Researcher: What surface does this nanobody cover on its target, a HicB-like antitoxin domain protein from Leptospira?

The target sequence is: MISYPAILTEDKNEGGYTVEFPDLPGCITEGDTLEEALAFAKDALLLYLESIDSRKIKIPRPSERKGKNVFQIRPERKSGLRFS

The starting nanobody is: QVQLVESGGGLVQAGGSLRLSCAASGNLSFFHKYGWYRQTPGSQRELVATIRSMRFVDAGNTNYVDSVKGRFTISGDNAKNTVYLQMSSLKPEDTAVYYCNLAQRLSGGTPKEKYWGQGTQVTVSS

Structure prediction before any mutation:
């Protein structure tokens, strides 16, 4: 699976971290801790890609992004999206 | 901008059921979170239930306050941008004004947006 860069920004007003994927317009999520935000980022990325693929929208290629707040995220469905 | 329009409140006897609806319109982000909150006079708003929603997927991550688990169900209809709160086995202590909330961020560089509905009264008589 191709990884995408994610920019994590601490939310100083409400705490926790906001996750944004610069290559994927509107793919923004959050978590209360760094670890939670990264886990939700995997779930959000997978759901976003499946949604645009099912709508026959061309999936953008990952860009090159560097920085201490940039994380490489692979799509993965195992955290944050539980129904029980 | 997002507008939230609530409906479904009213008077119901203890043990009864009621379904609240909240229709959202405007510029919704791909991921957004709906919440139902409730408030009694003299108290702060209390979270009741949340659902993390996505514009084109009907499934969402839900969470409930312990006092309503097993009695209330939050669900969504993404085609209609509407969230529901199905309330069952209602008790007099569920009497409150219920508010719909939507939280989203349109981009990483913008502040989190929070929107509230007008509130709808739920009164549970014994």
């Amino acid at each position: 699976m191709i990884s995408y860069p994610a920019i994590l920004t601490e939310d100083k007003n409400e705490g926790g971290y906001t996750v944004e994927f610069p290559d994927l317009p509107g793919c923004i999520t959050e978590g209360d801790t760094l670890e939670e935000a990264l886990a939700f980022a995997k779930d959000a990325l997978l759901l976003y890609l499946e949604s645009i693929d099912s709508r026959k929208i061309k999936i953008p290629r990952p860009s090159e992004r560097k920085g201490k707040n940039v994380f490489q995220i692979r799509p993965e469905r195992k955290s944050g999206l539980r129904f029980s | 901008q997002v507008q939230l329009v609530e409906s479904g409140g009213g008077l119901v006897q203890a043990g009864g059921s009621l379904r609240l609806s909240c229709a959202a319109s405007g510029n919704l982000s791909f991921f957004h979170k709906y919440g139902w909150y409730r408030q009694t006079p003299g108290s702060q708003r209390e979270l009741v239930a949340t659902i993390r929603s996505m514009r084109f997927v009907d499934a969402g991550n839900t969470n409930y306050v312990d006092s309503v688990k097993g009695r209330f169900t939050i669900s969504g209809d993404n085609a209609k941008n509407t969230v529901y709160l199905q309330m069952s086995s209602l008790k007099p202590e569920d009497t409150a004004v219920y508010y719909c909330n939507l939280a989203q961020r349109l981009s990483g560089g913008t502040p989190k947006e929070k929107y509230w509905g007008q509130g709808t009264q739920v009164t549970v008589s014994s």

Modeller: It covers strands rich in acidic side chains, a largely hydrophobic helical face and nearby loops. All structures and binding effects here are computed predictions, not laboratory measurements. Numbering is sequential along each chain, not by an antibody scheme.

Researcher: What do the binder replacements F31R and A59G do?

Modeller: They are predicted to impair binding greatly. F31 in CDR1 rests on target C27 and A44, and A59 in CDR2 on target F83. The mutant has no reliable placement. A charge may suit that nonpolar patch poorly, but the two effects cannot be separated.

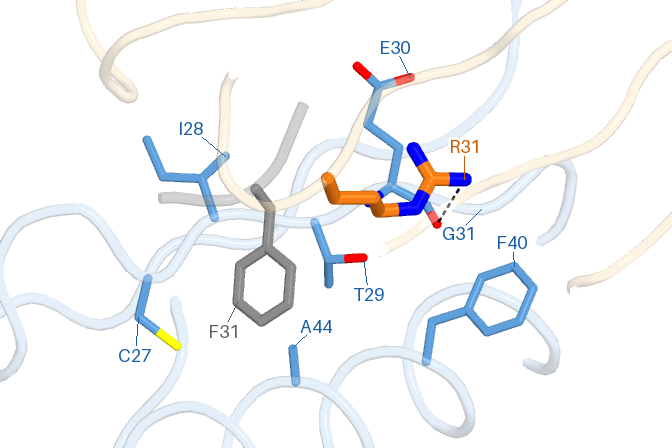
F31R near target C27, F40 and A44, with the old side chain gray, the new one orange and target residues blue. Here and below, any dashes link polar atoms that lie close in one sampled model; a bond that most other predictions lack is treated as absent in the text.

Researcher: And R105G with G108L, in CDR3?

Modeller: This mutant is expected to be a weaker binder. R105 forms a salt bridge with target D11 and a hydrogen bond to target T18, while the backbone of G108 bonds to target E20. The new contacts are uncertain, but glycine cannot supply arginine's side-chain interactions, and leucine may crowd the backbone bond.

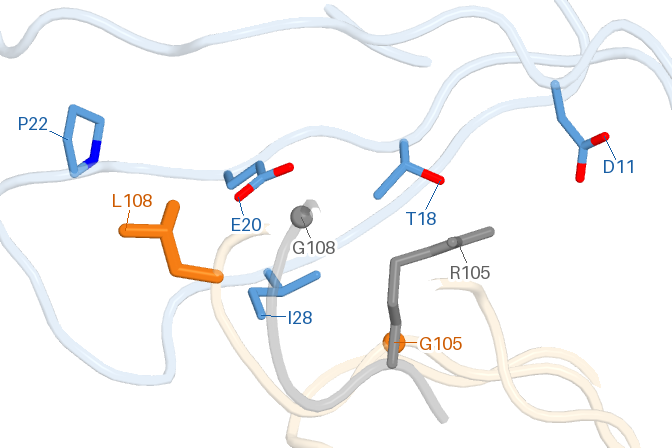
R105G and G108L beside target D11, T18 and E20.

Researcher: What about F30T with R52T?

Modeller: The pair is predicted to impair binding. F30 in CDR1 lies against target Y48 and S51, whereas R52 in CDR2 only grazes the target. No dependable complex emerges; perhaps threonine is too small to cover the helix as F30 does.

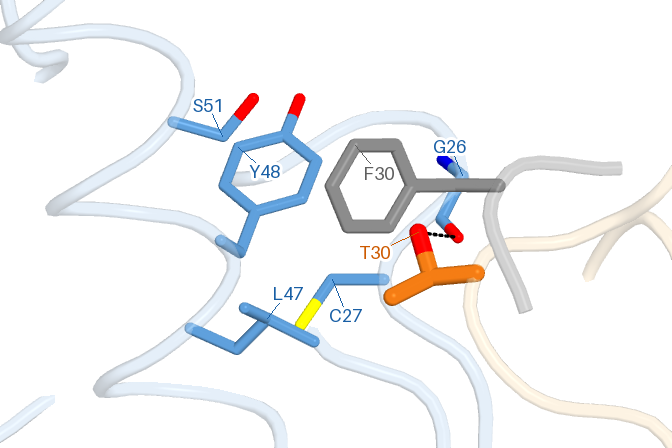
F30T near target L47, Y48 and S51.

Researcher: And R52H alone?

Modeller: Predicted binding is essentially unchanged. Arginine skims target T29, E30 and F40, while histidine settles against F40, as does the binder's R55. These added contacts bring no clear benefit, so the starting design remains the current lead.

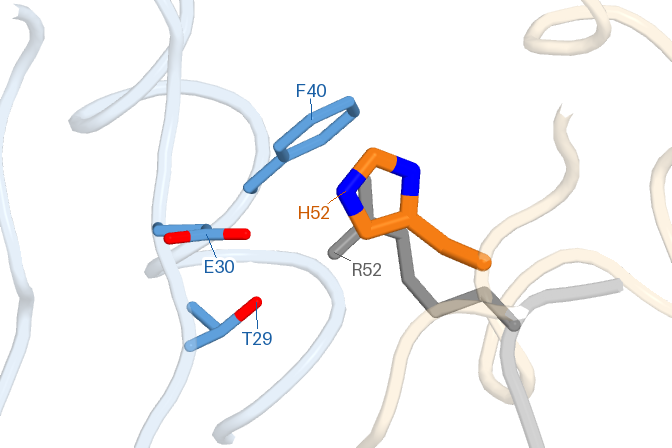
R52H beside target T29, E30 and F40.

Researcher: How does F31V with K114Q fare?

Modeller: A weaker binder is expected. Valine offers less surface than the ring that meets target C27 and A44, and glutamine lacks the charge for the salt bridge from K114, in CDR3, to target E14. Either loss could matter, and the mutant's placement is unresolved.

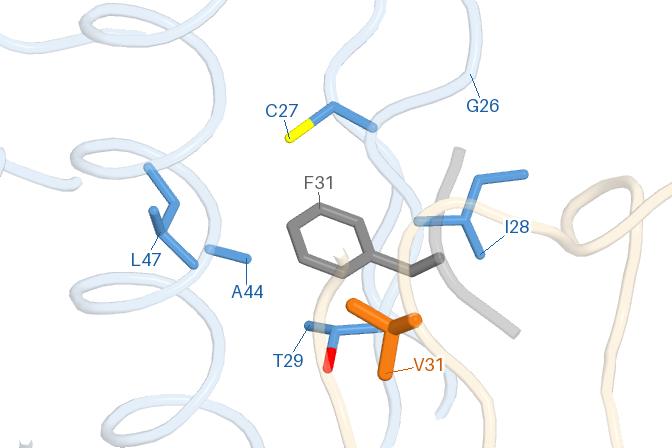
F31V near target C27, T29 and A44.

Researcher: What of F31L with S107F?

Modeller: These are predicted to impair binding. Leucine keeps position 31 hydrophobic but changes its shape, while phenylalanine adds bulk in CDR3 where S107 only brushes target E20 and I28. Without a trustworthy arrangement, the cause stays open.

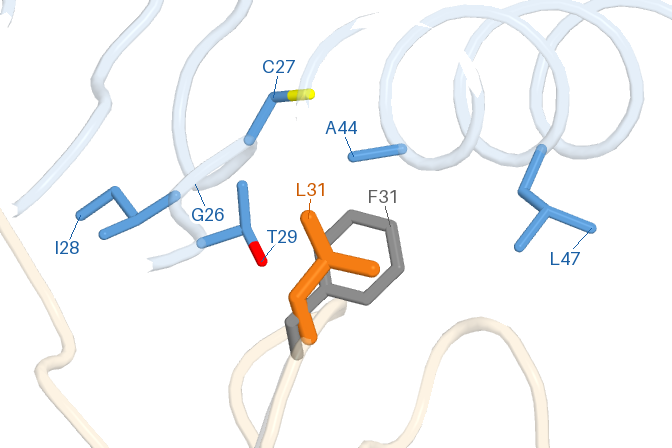
F31L near target C27, T29 and A44.

Researcher: What happens with R52V and R105Y?

Modeller: They are predicted to improve binding, and this mutant becomes the current lead. V52 meets target L81, as does the binder's M54. Y105 trades the salt bridge with target D11 for a hydrogen bond and lies across target D11, T18 and E30. Its ring plausibly covers the strands while its hydroxyl satisfies the acid, though valine may share the credit. The gain comes despite binder F30 leaving target S51, and binder K112 keeping only packing with target E14 in place of a salt bridge.

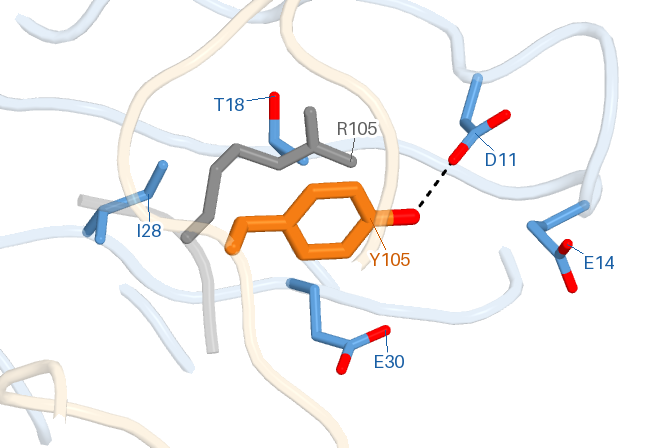
R105Y beside target D11, T18 and E30.

Researcher: On that background, what do F30W and G108L do?

Modeller: The mutant is expected to be a much weaker binder. In the current lead, F30 sits against target L47 and Y48, and G108 still bonds to target E20. Both replacements add bulk, so crowding is plausible, but there is no reliable structure to show it.

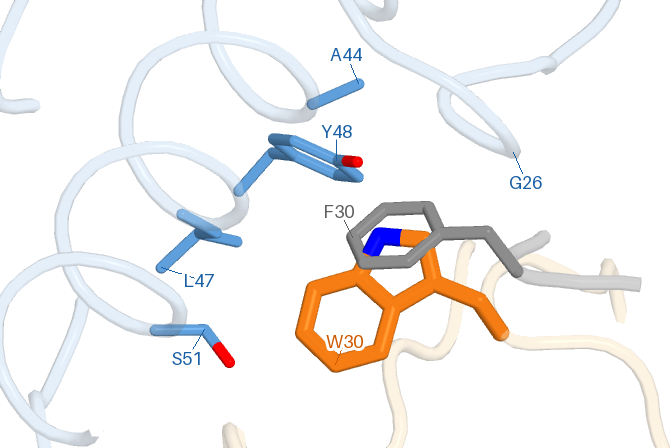
F30W near target A44, L47 and Y48.

Researcher: And F30Y with A59V?

Modeller: This pair is predicted to impair binding severely. Y30 keeps target Y48 and bonds to its backbone, but touches target G26 instead of L47. A59 rests on target R82, which V59 hardly reaches. Binder V52 and M54 both lose target L81, suggesting that the new hydrogen bond cannot offset a loosened CDR2.

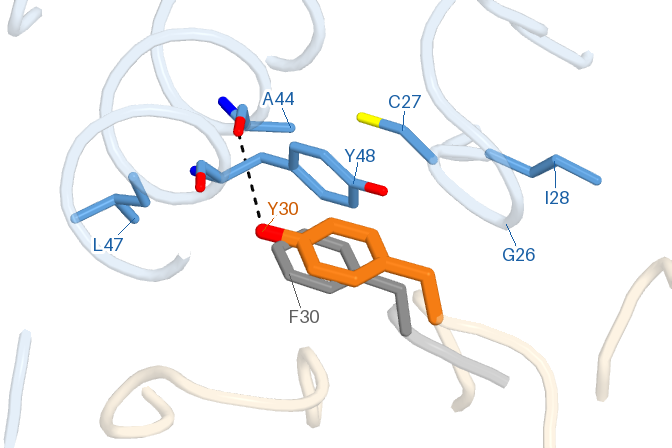
F30Y near target G26, L47 and Y48.

Researcher: What does S107G do by itself?

Modeller: A far weaker binder is expected. Neither residue does more than graze target E20 and I28, yet the nanobody shifts. Binder F30, V52 and M54 lose target L47, L81 and A44 respectively, while binder F31 and K33 find new partners. Serine may help hold CDR3 in a shape that flexible glycine does not maintain.

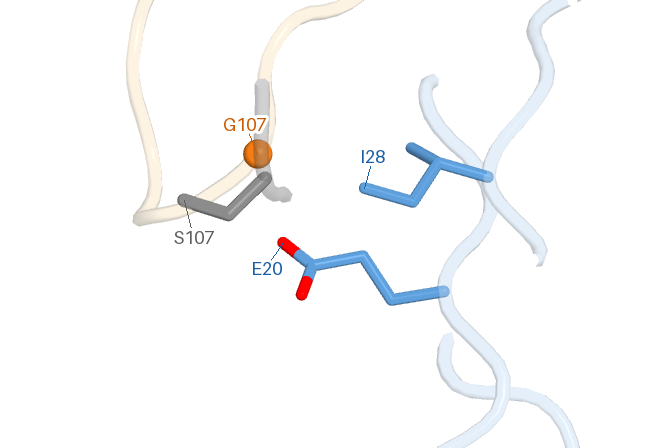
S107G beside target E20 and I28.

Researcher: How about L106G with G108A?

Modeller: Together they are predicted to impair binding. Position 106 in CDR3 stays marginal to target I28. A108 touches target E20 but lacks glycine's backbone hydrogen bond, and binder M54 loses target L81. Even a methyl group may disturb this turn, although added flexibility at 106 could contribute.

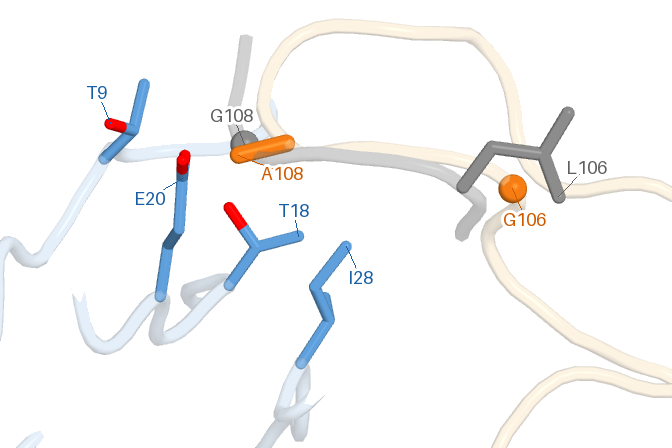
L106G and G108A near target T18, E20 and I28.

Researcher: And F31H?

Modeller: It is expected to give a stronger binder, and joins the current lead. F31 by now lies on target T29 and E30. Histidine keeps both, adds a hydrogen bond to T29 and reaches target F40, which binder M54 also gains. A flat, polar ring seems to suit this boundary between polar strand and hydrophobic helix, even though binder V52 loses target L81 and binder K112 its salt bridge to target E30.

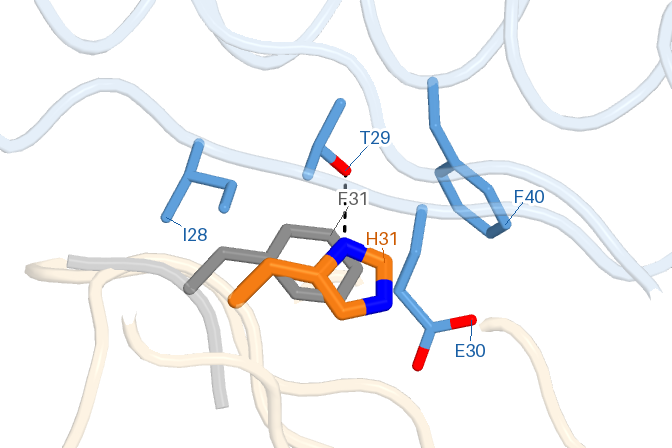
F31H beside target T29, E30 and F40.

Researcher: What comes of Y105R with S107H?

Modeller: They are predicted to impair binding sharply. The tyrosine ring over target D11, T18 and E30 is removed, and a larger residue replaces the serine near target E20 and I28. The mutant cannot be placed with confidence, and either replacement could be responsible.

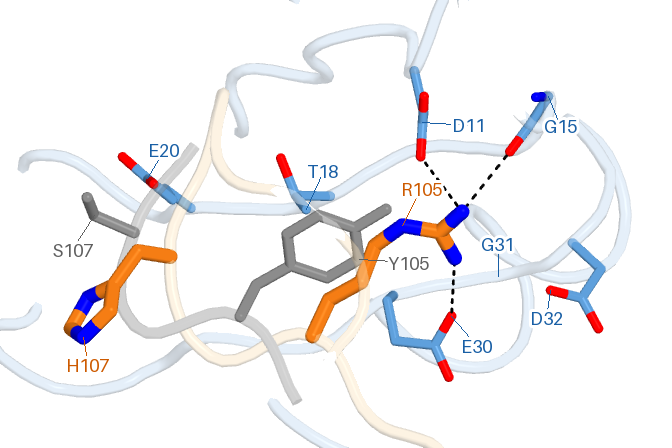
Y105R and S107H near target D11, T18, E20 and E30.

Researcher: What about D58V with L106E?

Modeller: This is expected to be a much weaker binder. D58 in CDR2 has no steady partner, and valine merely skims target R82, F83 and S84. E106, like leucine, grazes target I28. Binder F56 loses target R55, and binder K112 leaves target E14 while regaining its bridge to target E30. A negative charge near the acidic strands may be unfavorable.

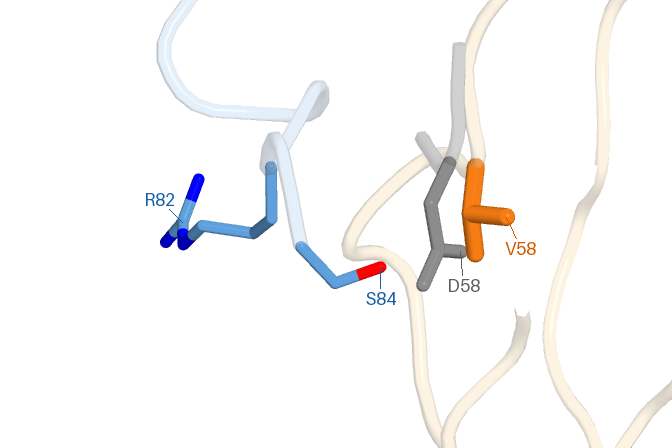
D58V near target R82 and S84.

Researcher: And L106K with G109Q?

Modeller: The combination is predicted to impair binding greatly. K106 remains peripheral to target I28, and CDR3 position 109 goes from brushing target T9 and T18 to brushing E20. Binder F56 and K112 again lose their packing on target R55 and E14. Mutants with glycine or either charge at 106 all fare poorly, so leucine may support the loop, but none isolates it.

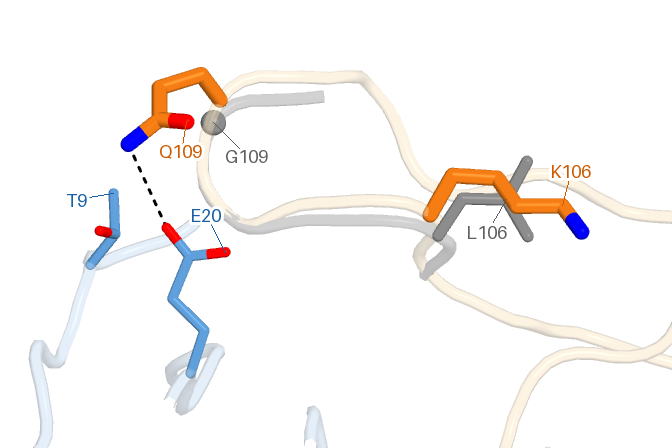
L106K and G109Q near target T9 and E20.

Researcher: How do G109Y and K114H fare?

Modeller: A far weaker binder is expected, with no convincing bound arrangement. Tyrosine puts a large ring where glycine skirts target T9 and T18, and mostly neutral histidine is probably a poor substitute in the salt bridge with target E14.

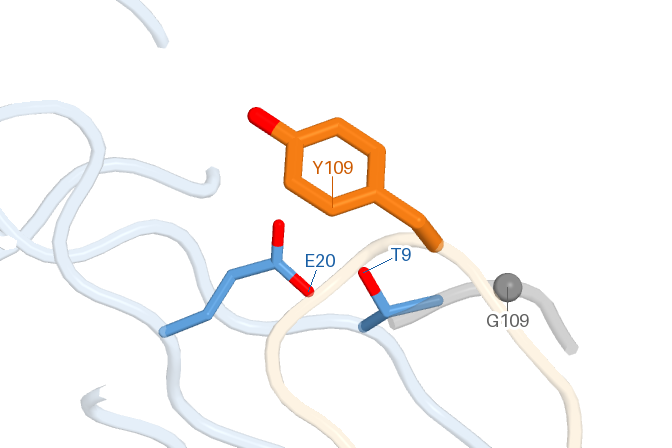
G109Y near target T9 and E20, with the mutant laid onto the current lead's pose.

Researcher: What of F30Y with Y105W?

Modeller: These replacements are predicted to impair binding severely. F30 now nestles against target A44 and Y48, and Y105 bonds to target D11. The new contacts are unknown, but an added hydroxyl may not suit the first site, and tryptophan changes both ring size and donor position at the second.

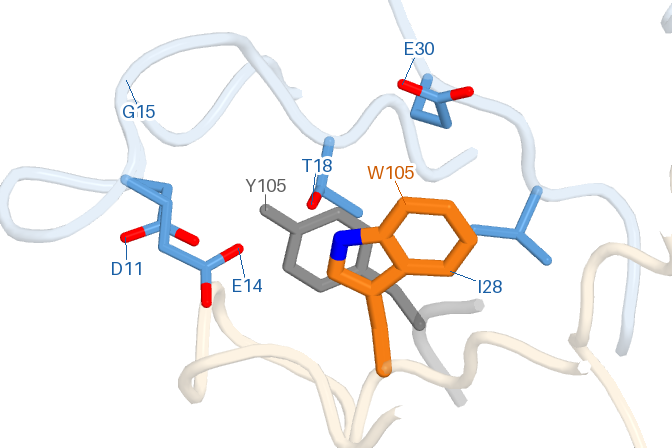
Y105W beside target D11, T18 and E30.

Researcher: And Y105L alone?

Modeller: That mutant is expected to be a much weaker binder, this time attributable to position 105. Its placement is uncertain, but leucine has neither a hydroxyl for target D11 nor a flat face for target T18 and E30. Hydrophobicity alone appears insufficient here.

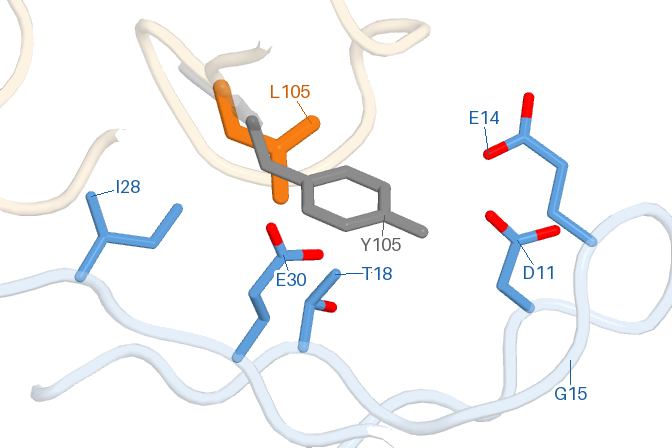
Y105L beside target D11, T18 and E30.

Researcher: What do H32V and V57A do?

Modeller: They are predicted to improve binding, and both enter the current lead. Position 32 in CDR1 has no steady target contact before or after. In CDR2, A57 keeps valine's contact with target L47 and adds target F83. Binder F30 gains target I28 and binder K33 forms a salt bridge with target D32, while binder F56 loses target R55. The smaller side chains may let the loops settle differently, though neither can be credited alone.

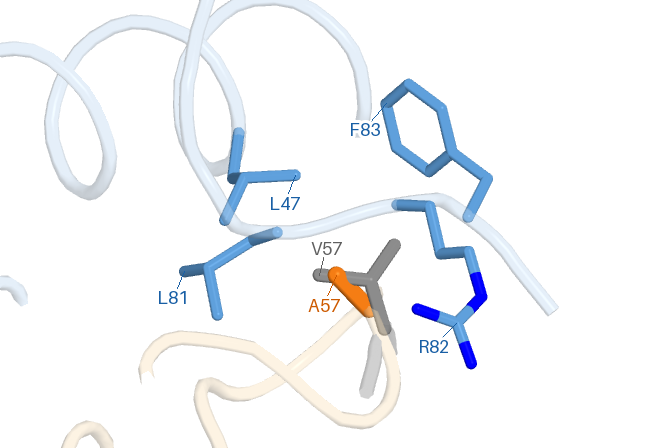
V57A near target L47 and F83.

Researcher: Which design is best overall?

Modeller: The one carrying F31H, H32V, R52V, V57A and R105Y, which is expected to be a much stronger binder than the start.

Its sequence is: QVQLVESGGGLVQAGGSLRLSCAASGNLSFHVKYGWYRQTPGSQRELVATIVSMRFADAGNTNYVDSVKGRFTISGDNAKNTVYLQMSSLKPEDTAVYYCNLAQYLSGGTPKEKYWGQGTQVTVSS

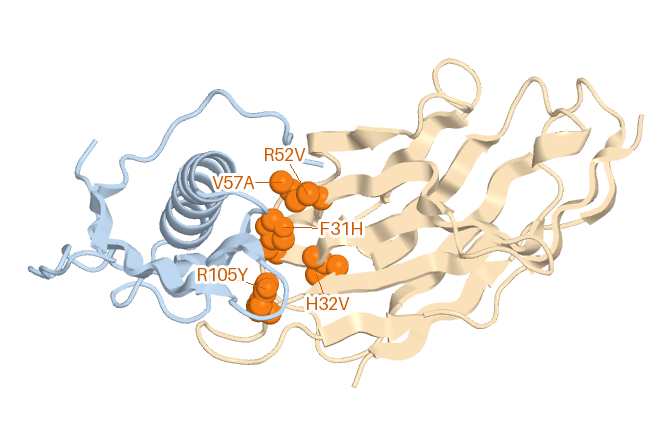
The final complex, with the target pale blue, the binder pale orange and side chains that differ from the start as orange spheres.

Researcher: So what does this target want from a binder?

Modeller: On the acidic side, the predictions favor tyrosine at binder position 105 to cover the strands and bond to target D11, glycine at 108 for the backbone bond to target E20, and lysines at 33 and 114 opposite target D32 and E14. At 31 they favor histidine, linking target T29 and F40. The helix takes hydrophobic partners: binder F30 on target A44 and Y48, V52 and M54 on target F40, and a small A57 against target L47 and F83.

They disfavor leucine at binder position 105 and glycine at 107. Less certainly, because those replacements come in pairs, they also disfavor replacing F30, L106 or K114, putting arginine or an aliphatic residue at 31, and enlarging the glycines at 108 and 109.